The target, large ribosomal subunit protein uL29: MKMKELQDLTLQELLVKNRDFRQELFNLKLQKASSQLEKTARLKQLRRDIARVETAISQLRKKQKASA

The starting antibody Fv: VH: QVQLQQSGPRLVRPSQTLSLTCAISGDSISSPTYFWSWIRQSPSRGLEWLGRTHAVFPGYNDYAVSVKSRITVNPDTSRNQFTLQLNSVTPEDTALYYCAREKLPDTSRALDYWGQGTLVTVSS VL: QSALTQPASVSGSPGQSITISCTGTSSDIGRGRGVTWYQQHPDKAPKVLLYYFSKRPSGVSSRFSGSKSGNTASLTISGLQAEDQADYHCSSSTGQGNLVFGGGTKLTVL

Co-folded model of the target and the binder:
């Protein structure tokens, strides 16, 4: 996902997506540890998506704090 | 089959709090896939989305600007339901109130299951 | 005032096609934020006809189709039938978590 697409999401939506991505990451790591992971490129993409979502959360919290 | 069953008082006095409940059957409020919304409908304003909750992050709800200072939406995961509280009501809050299930934003936030509606009158 | 503009009423004869418009802004529909269309019969809750401009849920007739051009989404009903007489609403999201509805369009089948 690109940062522009994440900027359209609300804080609640970003928190939900982050939890979903982190749960997927945990499941993929379990599959890799048991040598059952077939799609290793998804791990890299998912880590990048988590980093982007967490950046968007931080940016949105700063905006909401500055507007209070 | 997913069903949303509404309950709550039909008459509320001005300045009091309007409280409605939406009980969910055939689905779980804790499903990560869905948000849970309240909408109202009146002849003068048409359909008006009020707010939504997600059971995992209920402290971060989104609310419509017009009611944001007066509204609270809370999930109750133990009873598989969610509630609307609208404080300090006036006669302009008289409307037919609906609860609905909402898909995530990349599906245009479609409200695919609706409750039966509750007509709430705000009057002395 | 609604943020999405719909005509107040439209009419058509059985078997004809009609189109209902839903006009927003460059910051919602024009940005590609999806539009959902609802049908509402008297004393009933709204029912989804289309989501994300043109996607049809299971069980919705193919007589209902949707499109987008610029800031305007359109619902087209072909082969108009008496039971299509209802109110039609569009909705779209905004950048601050709001969901907004059009003012609604009353369709009369003559």
């Amino acid at each position: 996902m690109k940062m522009k697409e994440l900027q359209d999401l609300t804080l609640q939506e970003l928190l939900v997506k982050n939890r979903d991505f982190r749960q997927e990451l945990f499941n993929l790591k379990l599959q890799k540890a048991s040598s059952q992971l077939e799609k290793t490129a998804r791990l890299k993409q998912l880590r990048r998506d988590i980093a982007r979502v967490e950046t968007a959360i931080s940016q949105l919290r700063k905006k909401q704090k500055a507007s209070a | 089959q997913v069903q949303l069953q509404q309950s709550g008082p039909r008459l509320v006095r001005p300045s009091q709090t309007l409280s409605l409940t939406c009980a969910i059957s055939g689905d779980s409020i804790s499903s990560p896939t869905y948000f849970w919304s309240w909408i109202r409908q009146s002849p003068s304003r048409g359909l008006e989305w009020l707010g939504r909750t997600h059971a995992v992050f209920p402290g971060y709800n989104d609310y419509a600007v017009s009611v944001k200072s007066r509204i609270t939406v809370n999930p109750d995961t133990s009873r598989n339901q969610f509630t609307l509280q609208l404080n300090s009501v006036t006669p302009e809050d008289t409307a037919l109130y609906y609860c609905a299930r909402e898909k995530l934003p990349d599906t245009s936030r479609a409200l695919d299951y609706w409750g039966q509606g509750t007509l709430v009158t705000v009057s002395s | 005032q609604s943020a999405l503009t719909q005509p107040a009423s439209v009419s058509g004869s059985p078997g004809q096609s009609i189109t209902i418009s839903c006009t927003g802004t460059s910051s919602d529909i024009g940005r590609g934020r999806g539009v959902t269309w609802y049908q509402q019969h008297p004393d009933k809750a709204p029912k989804v006809l289309l989501y994300y401009f043109s996607k049809r849920p299971s069980g919705v007739s193919s007589r209902f189709s949707g499109s987008k051009s610029g800031n305007t989404a359109s619902l087209t009903i072909s082969g108009l039938q008496a039971e299509d007489q209802a109110d039609y609403h569009c909705s779209s999201s905004t950048g601050q978590g709001n969901l907004v509805f059009g003012g609604g369009t009353k369709l009369t089948v003559l």

The site was a mostly helical stretch of the target. Heavy-chain aromatics covered its Leu11, Gln12, Leu15 and Val16, while antibody arginines paired with its acidic Asp8 and Glu13. Below, antibody residues are marked heavy or light, and each chain is numbered sequentially. All structures and mutation effects were inferred from computational predictions, and none was measured. Each trial was built on and compared with the best design so far, called the reference.

Trial 1 put leucine in place of heavy Phe35, which lay against target Gln12 and Glu13, and alanine in place of light Pro57, which had no steady contact. The pair was predicted to reduce affinity and was dropped. No reliable pose emerged, though losing the ring's broad surface was a plausible cause.

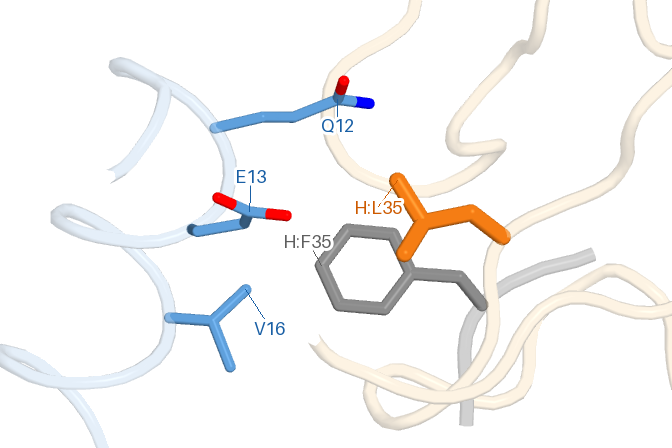
Leucine (orange) in place of heavy Phe35 (gray), with target Gln12, Glu13 and Val16 (blue). In every panel, a dashed line is a polar contact in that particular model; the text follows the consensus of the predictions, so the two can differ.

Trial 2 used asparagine in place of heavy Arg52, which hydrogen-bonded to target Thr10 and salt-bridged Glu13, and tyrosine in place of light Gln96, which grazed Thr10. This yielded a binder expected to grip less firmly than the reference. Its placement was uncertain, but a short, neutral asparagine could not have kept the salt bridge.

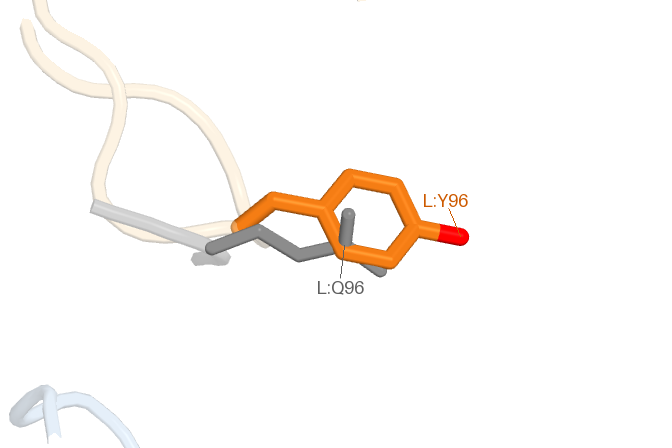
Tyrosine in place of light Gln96, overlaid on the earlier pose, with no target residue close enough to draw.

Trial 3 paired leucine in place of heavy Phe35, the ring on target Gln12 and Glu13, with proline in place of light Gln96, near target Thr10. The modelled hold was looser than the reference's, with no dependable structure to show why.

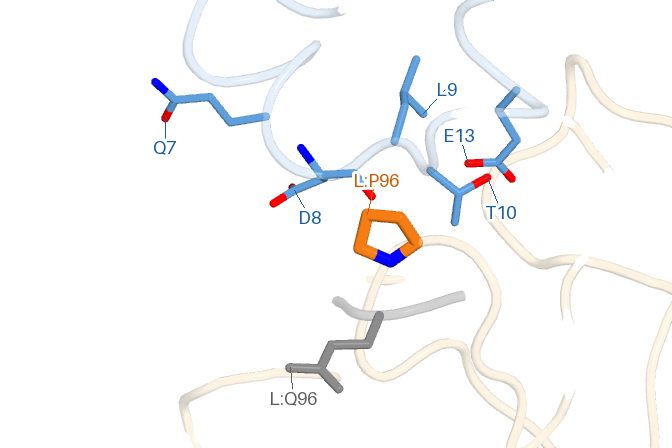
Proline in place of light Gln96, overlaid on the earlier pose near target Asp8, Thr10 and Glu13.

Trial 4 combined leucine in place of heavy Phe35 with tyrosine in place of heavy Phe57, which covered target Leu15, Val16 and Arg19 and made a backbone hydrogen bond to Gln12. Predicted affinity decreased, and the pose was unresolved. Any effect of the added hydroxyl could not be separated from the leucine's.

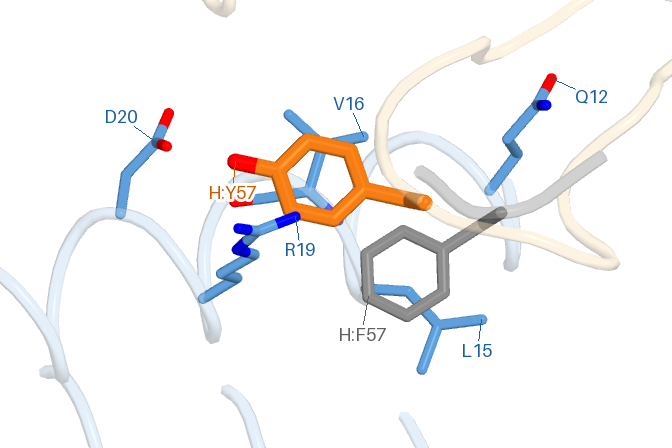
Tyrosine in place of heavy Phe57, overlaid on the earlier pose beside target Leu15, Val16 and Arg19.

Trial 5 tested leucine in place of heavy Phe35 with lysine in place of light Arg33, a salt-bridge partner of target Asp8. The prediction classed this as affinity-reducing, again without a trustworthy pose. Lysine kept the charge, so suspicion fell on the recurring leucine, although it was never tested alone.

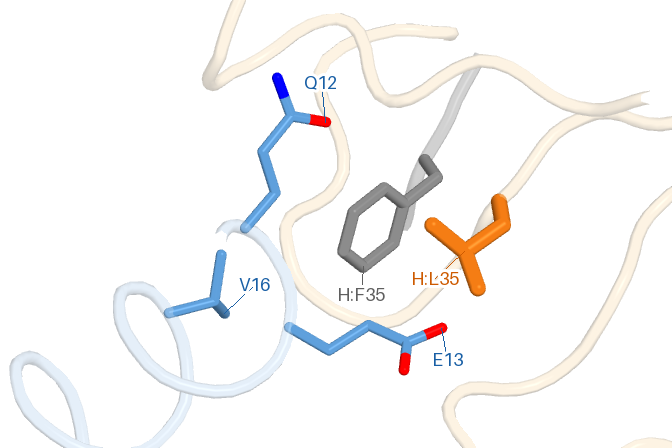
Leucine in place of heavy Phe35, beside target Gln12, Glu13 and Val16.

Trial 6 introduced proline in place of heavy Ala55, which had no stable contact, and serine in place of heavy Val56, which rested on target Arg19. The resulting binder was predicted to grip more firmly and became the reference. The serine hydrogen-bonded to Arg19, while heavy Phe57 lost its packing there. The new bond may have helped, or the proline, still off the target, may have stiffened CDR-H2.

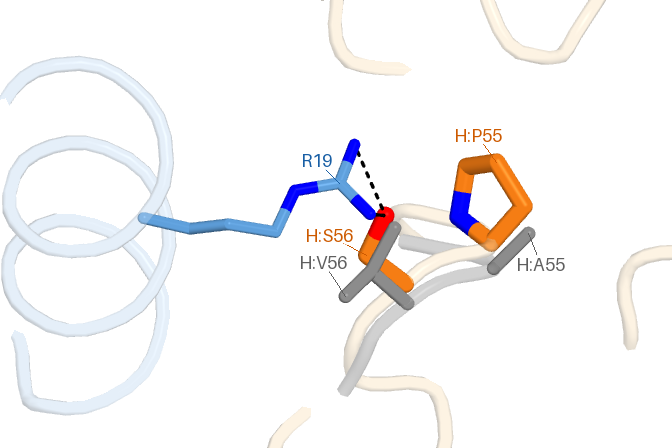
Proline and serine in place of heavy Ala55 and Val56, with target Arg19.

Trial 7 made a single mutation, valine in place of heavy Arg52, the partner of target Thr10 and Glu13. The computed hold was far looser than the reference's. No convincing pose was found, but Glu13 had probably lost a countercharge that mattered in this design.

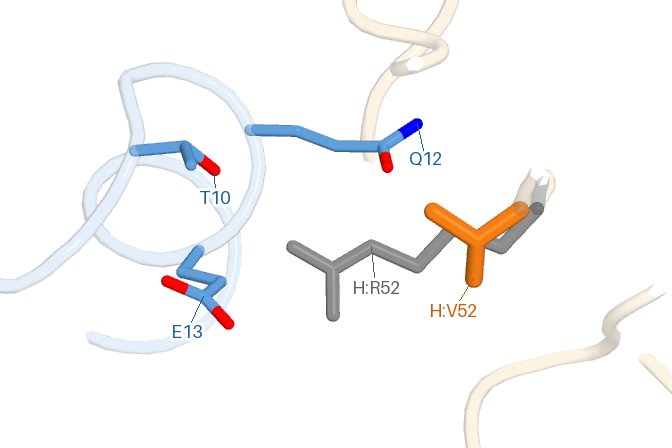
Valine in place of heavy Arg52, overlaid on the earlier pose with target Thr10, Gln12 and Glu13.

Trial 8 put histidine in place of heavy Thr53, serine in place of heavy His54 and tyrosine in place of light Arg33. The threonine had brushed target Gln12, the original histidine had pressed against Gln12 and Val16, and the arginine had paired with Asp8. Predicted affinity fell sharply, and the binding geometry was unclear. Removing a packing ring and a positive charge together was a likely cause.

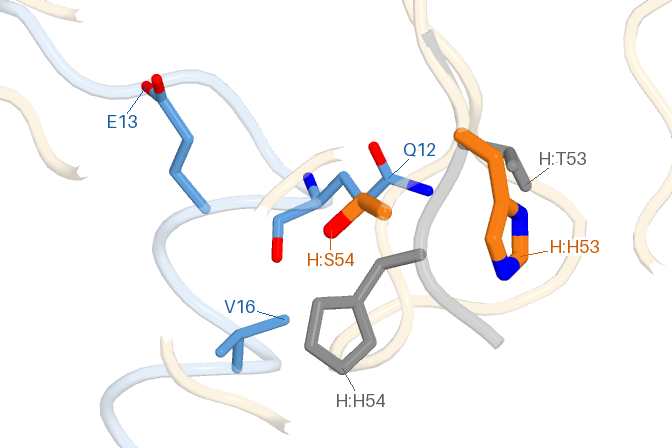
Histidine and serine in place of heavy Thr53 and His54, overlaid on the earlier pose near target Gln12, Glu13 and Val16.

Trial 9 tried leucine in place of heavy Glu102, a CDR-H3 residue without a consistent contact. It was computed to enhance affinity and was carried forward. The leucine only skimmed target Glu13, but the loop's contacts shifted. Heavy Leu104 now met target Glu13, heavy Thr107 met target Asp8, and heavy Arg109 hydrogen-bonded to that aspartate's backbone, while heavy Pro105 and Arg52 lost packing contacts. Removing a negative charge probably let the loop settle against this acidic patch.

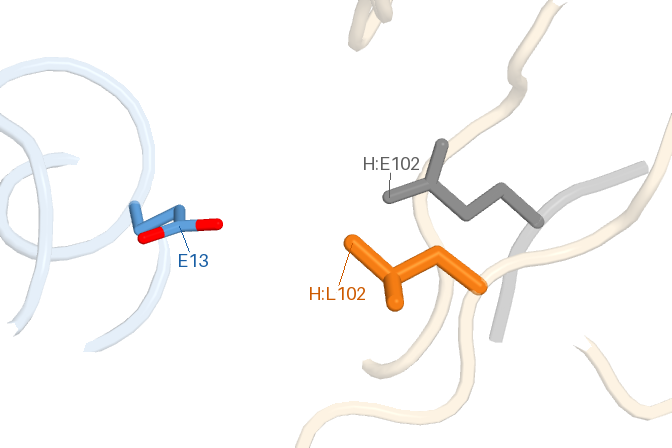
Leucine in place of heavy Glu102, with target Glu13.

Trial 10 used isoleucine in place of heavy Ala110, which had no steady contact, and lysine in place of light Arg33, which paired with target Asp8. The binder was expected to hold about as tightly as the reference, which stayed unchanged. Lysine kept the salt bridge, suggesting that either positive side chain could serve, and isoleucine found no lasting partner. Heavy Leu104 and Asp106 gained backbone hydrogen bonds to target Lys17, with no evident net benefit.

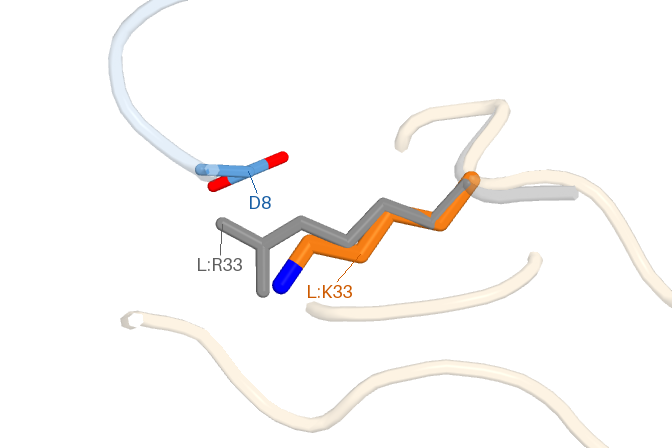
Lysine in place of light Arg33 beside target Asp8, with the old binder overlaid on the new pose.

Trial 11 put leucine in place of heavy Asn61, which hydrogen-bonded to target Gln12. Modelled affinity dropped far below the reference's. Leucine, similar in size but unable to hydrogen-bond through its side chain, made no stable contact. Since nothing else was mutated, the lost polar pairing was the likeliest explanation.

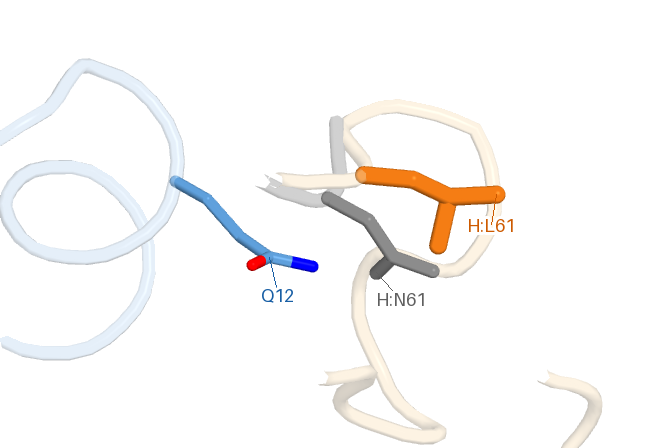
Leucine in place of heavy Asn61, with target Gln12.

Trial 12 brought glycine in place of heavy Pro32, valine back in place of heavy Ser56, and glutamate in place of heavy Pro105. The first proline had grazed target Val16 and Asp20, the serine had bonded to Arg19, and the second proline had brushed Met1. The set was predicted to be affinity-enhancing and became the reference. Valine lay against target Arg19, glycine lightly touched Val16 and Arg19, and glutamate had no regular partner. Heavy Arg52 regained contacts with target Thr10 and Glu13, and heavy Thr107 moved from target Asp8 to Glu5. Removing the prolines may have let the loops adjust, but no mutation could be credited individually.

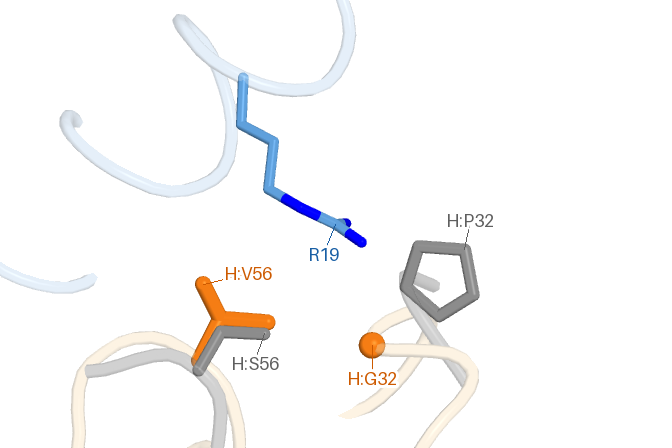
Glycine and valine in place of heavy Pro32 and Ser56 near target Arg19, with the old binder overlaid on the new pose.

Trial 13 put tryptophan in place of heavy Ser31, heavy Leu104 and light Gln96. The leucine had nestled against target Leu9, Glu13 and Lys17, while the serine and glutamine just reached Arg19 and Thr10, respectively. This gave a binder predicted to grip far less firmly. Three bulky rings may have crowded the interface, though there was no reliable pose to check.

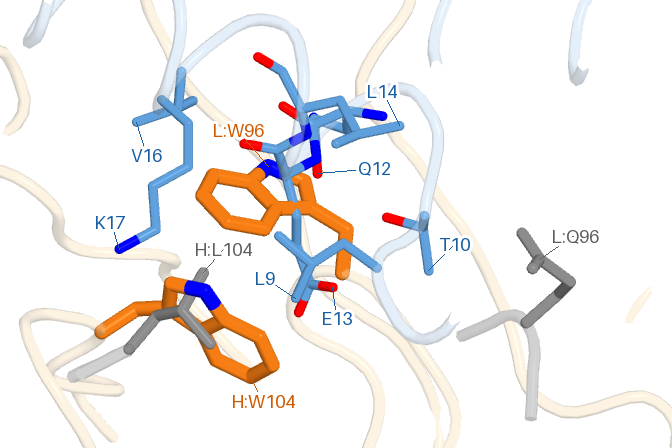
Tryptophan in place of heavy Leu104 and light Gln96, overlaid on the earlier pose near target Leu9, Thr10, Glu13 and Lys17.

Trial 14 used leucine in place of heavy Arg52, still bonded to target Thr10 and Glu13, and aspartate in place of light Arg31, which touched target Lys4 and salt-bridged Asp8. The modelled hold was much looser than the reference's. Leucine made no steady contact, and aspartate only grazed Lys4. Both salt bridges were gone, and the new acid may also have repelled Asp8.

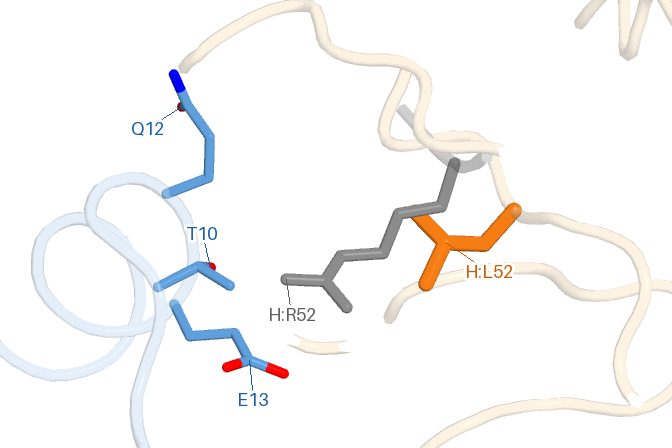
Leucine in place of heavy Arg52, with target Thr10, Gln12 and Glu13.

Trial 15 combined valine in place of heavy Arg52, the same partner of target Thr10 and Glu13, with phenylalanine in place of heavy Asp106, which skimmed target Met1, Leu9 and Lys17. Predicted affinity increased, and both mutations were kept. Valine just reached target Gln12, phenylalanine retained the aspartate's faint contacts, and heavy Asp62 lost its hydrogen bond to target Thr10, so these contacts did not explain the gain. Unlike in trial 7, however, the acids at heavy 102 and 106 were gone, and this model had heavy Arg109 salt-bridging target Glu13, which may have made heavy Arg52 dispensable.

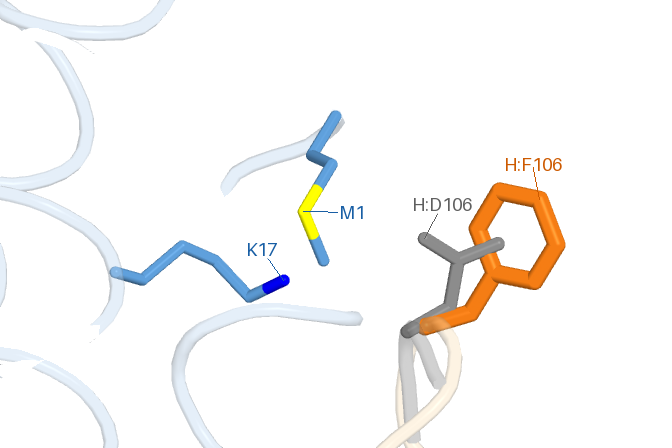
Phenylalanine in place of heavy Asp106, with target Met1 and Lys17.

That variant was the best overall: VH: QVQLQQSGPRLVRPSQTLSLTCAISGDSISSGTYFWSWIRQSPSRGLEWLGVTHPVFPGYNDYAVSVKSRITVNPDTSRNQFTLQLNSVTPEDTALYYCARLKLEFTSRALDYWGQGTLVTVSS VL: QSALTQPASVSGSPGQSITISCTGTSSDIGRGRGVTWYQQHPDKAPKVLLYYFSKRPSGVSSRFSGSKSGNTASLTISGLQAEDQADYHCSSSTGQGNLVFGGGTKLTVL

It ranked far above the start, with a moderately confident predicted interface. Its new residues were heavy Gly32, Val52, Pro55, Leu102, Glu105 and Phe106.

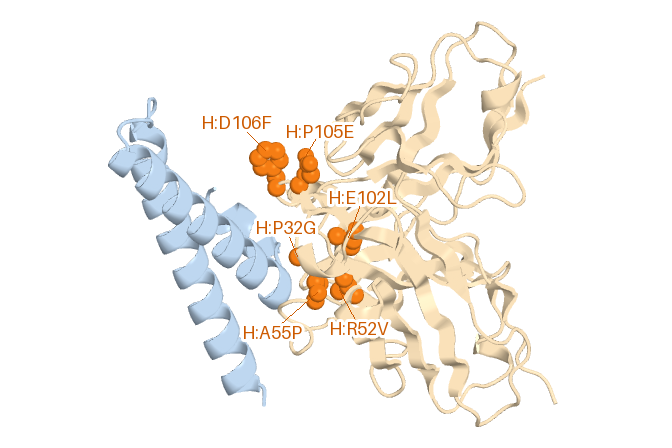
The final complex, with the target pale blue, the binder pale orange and side chains that differ from the start as orange spheres.

For this target, the predictions favored aromatic side chains at heavy 35, 54, 57 and 60 over the helical face formed by target Leu11, Gln12, Leu15 and Val16, with heavy Asn61 hydrogen-bonding to Gln12. Either valine or serine at heavy 56 could meet target Arg19. They also favored positive residues at light 31 and 33 facing target Asp8, a positive partner for target Glu13 (heavy Arg52 or Arg109), and modest-sized heavy Leu104 and Thr107 against target Leu9.

The clearest things they disfavored were an acid at heavy 102, a nonpolar replacement for heavy Asn61, and removing heavy Arg52 with the original CDR-H3 in place. On the weaker evidence of combined mutations, they also argued against leucine at heavy 35, losing the positive charges facing target Asp8, and adding several tryptophans around the interface.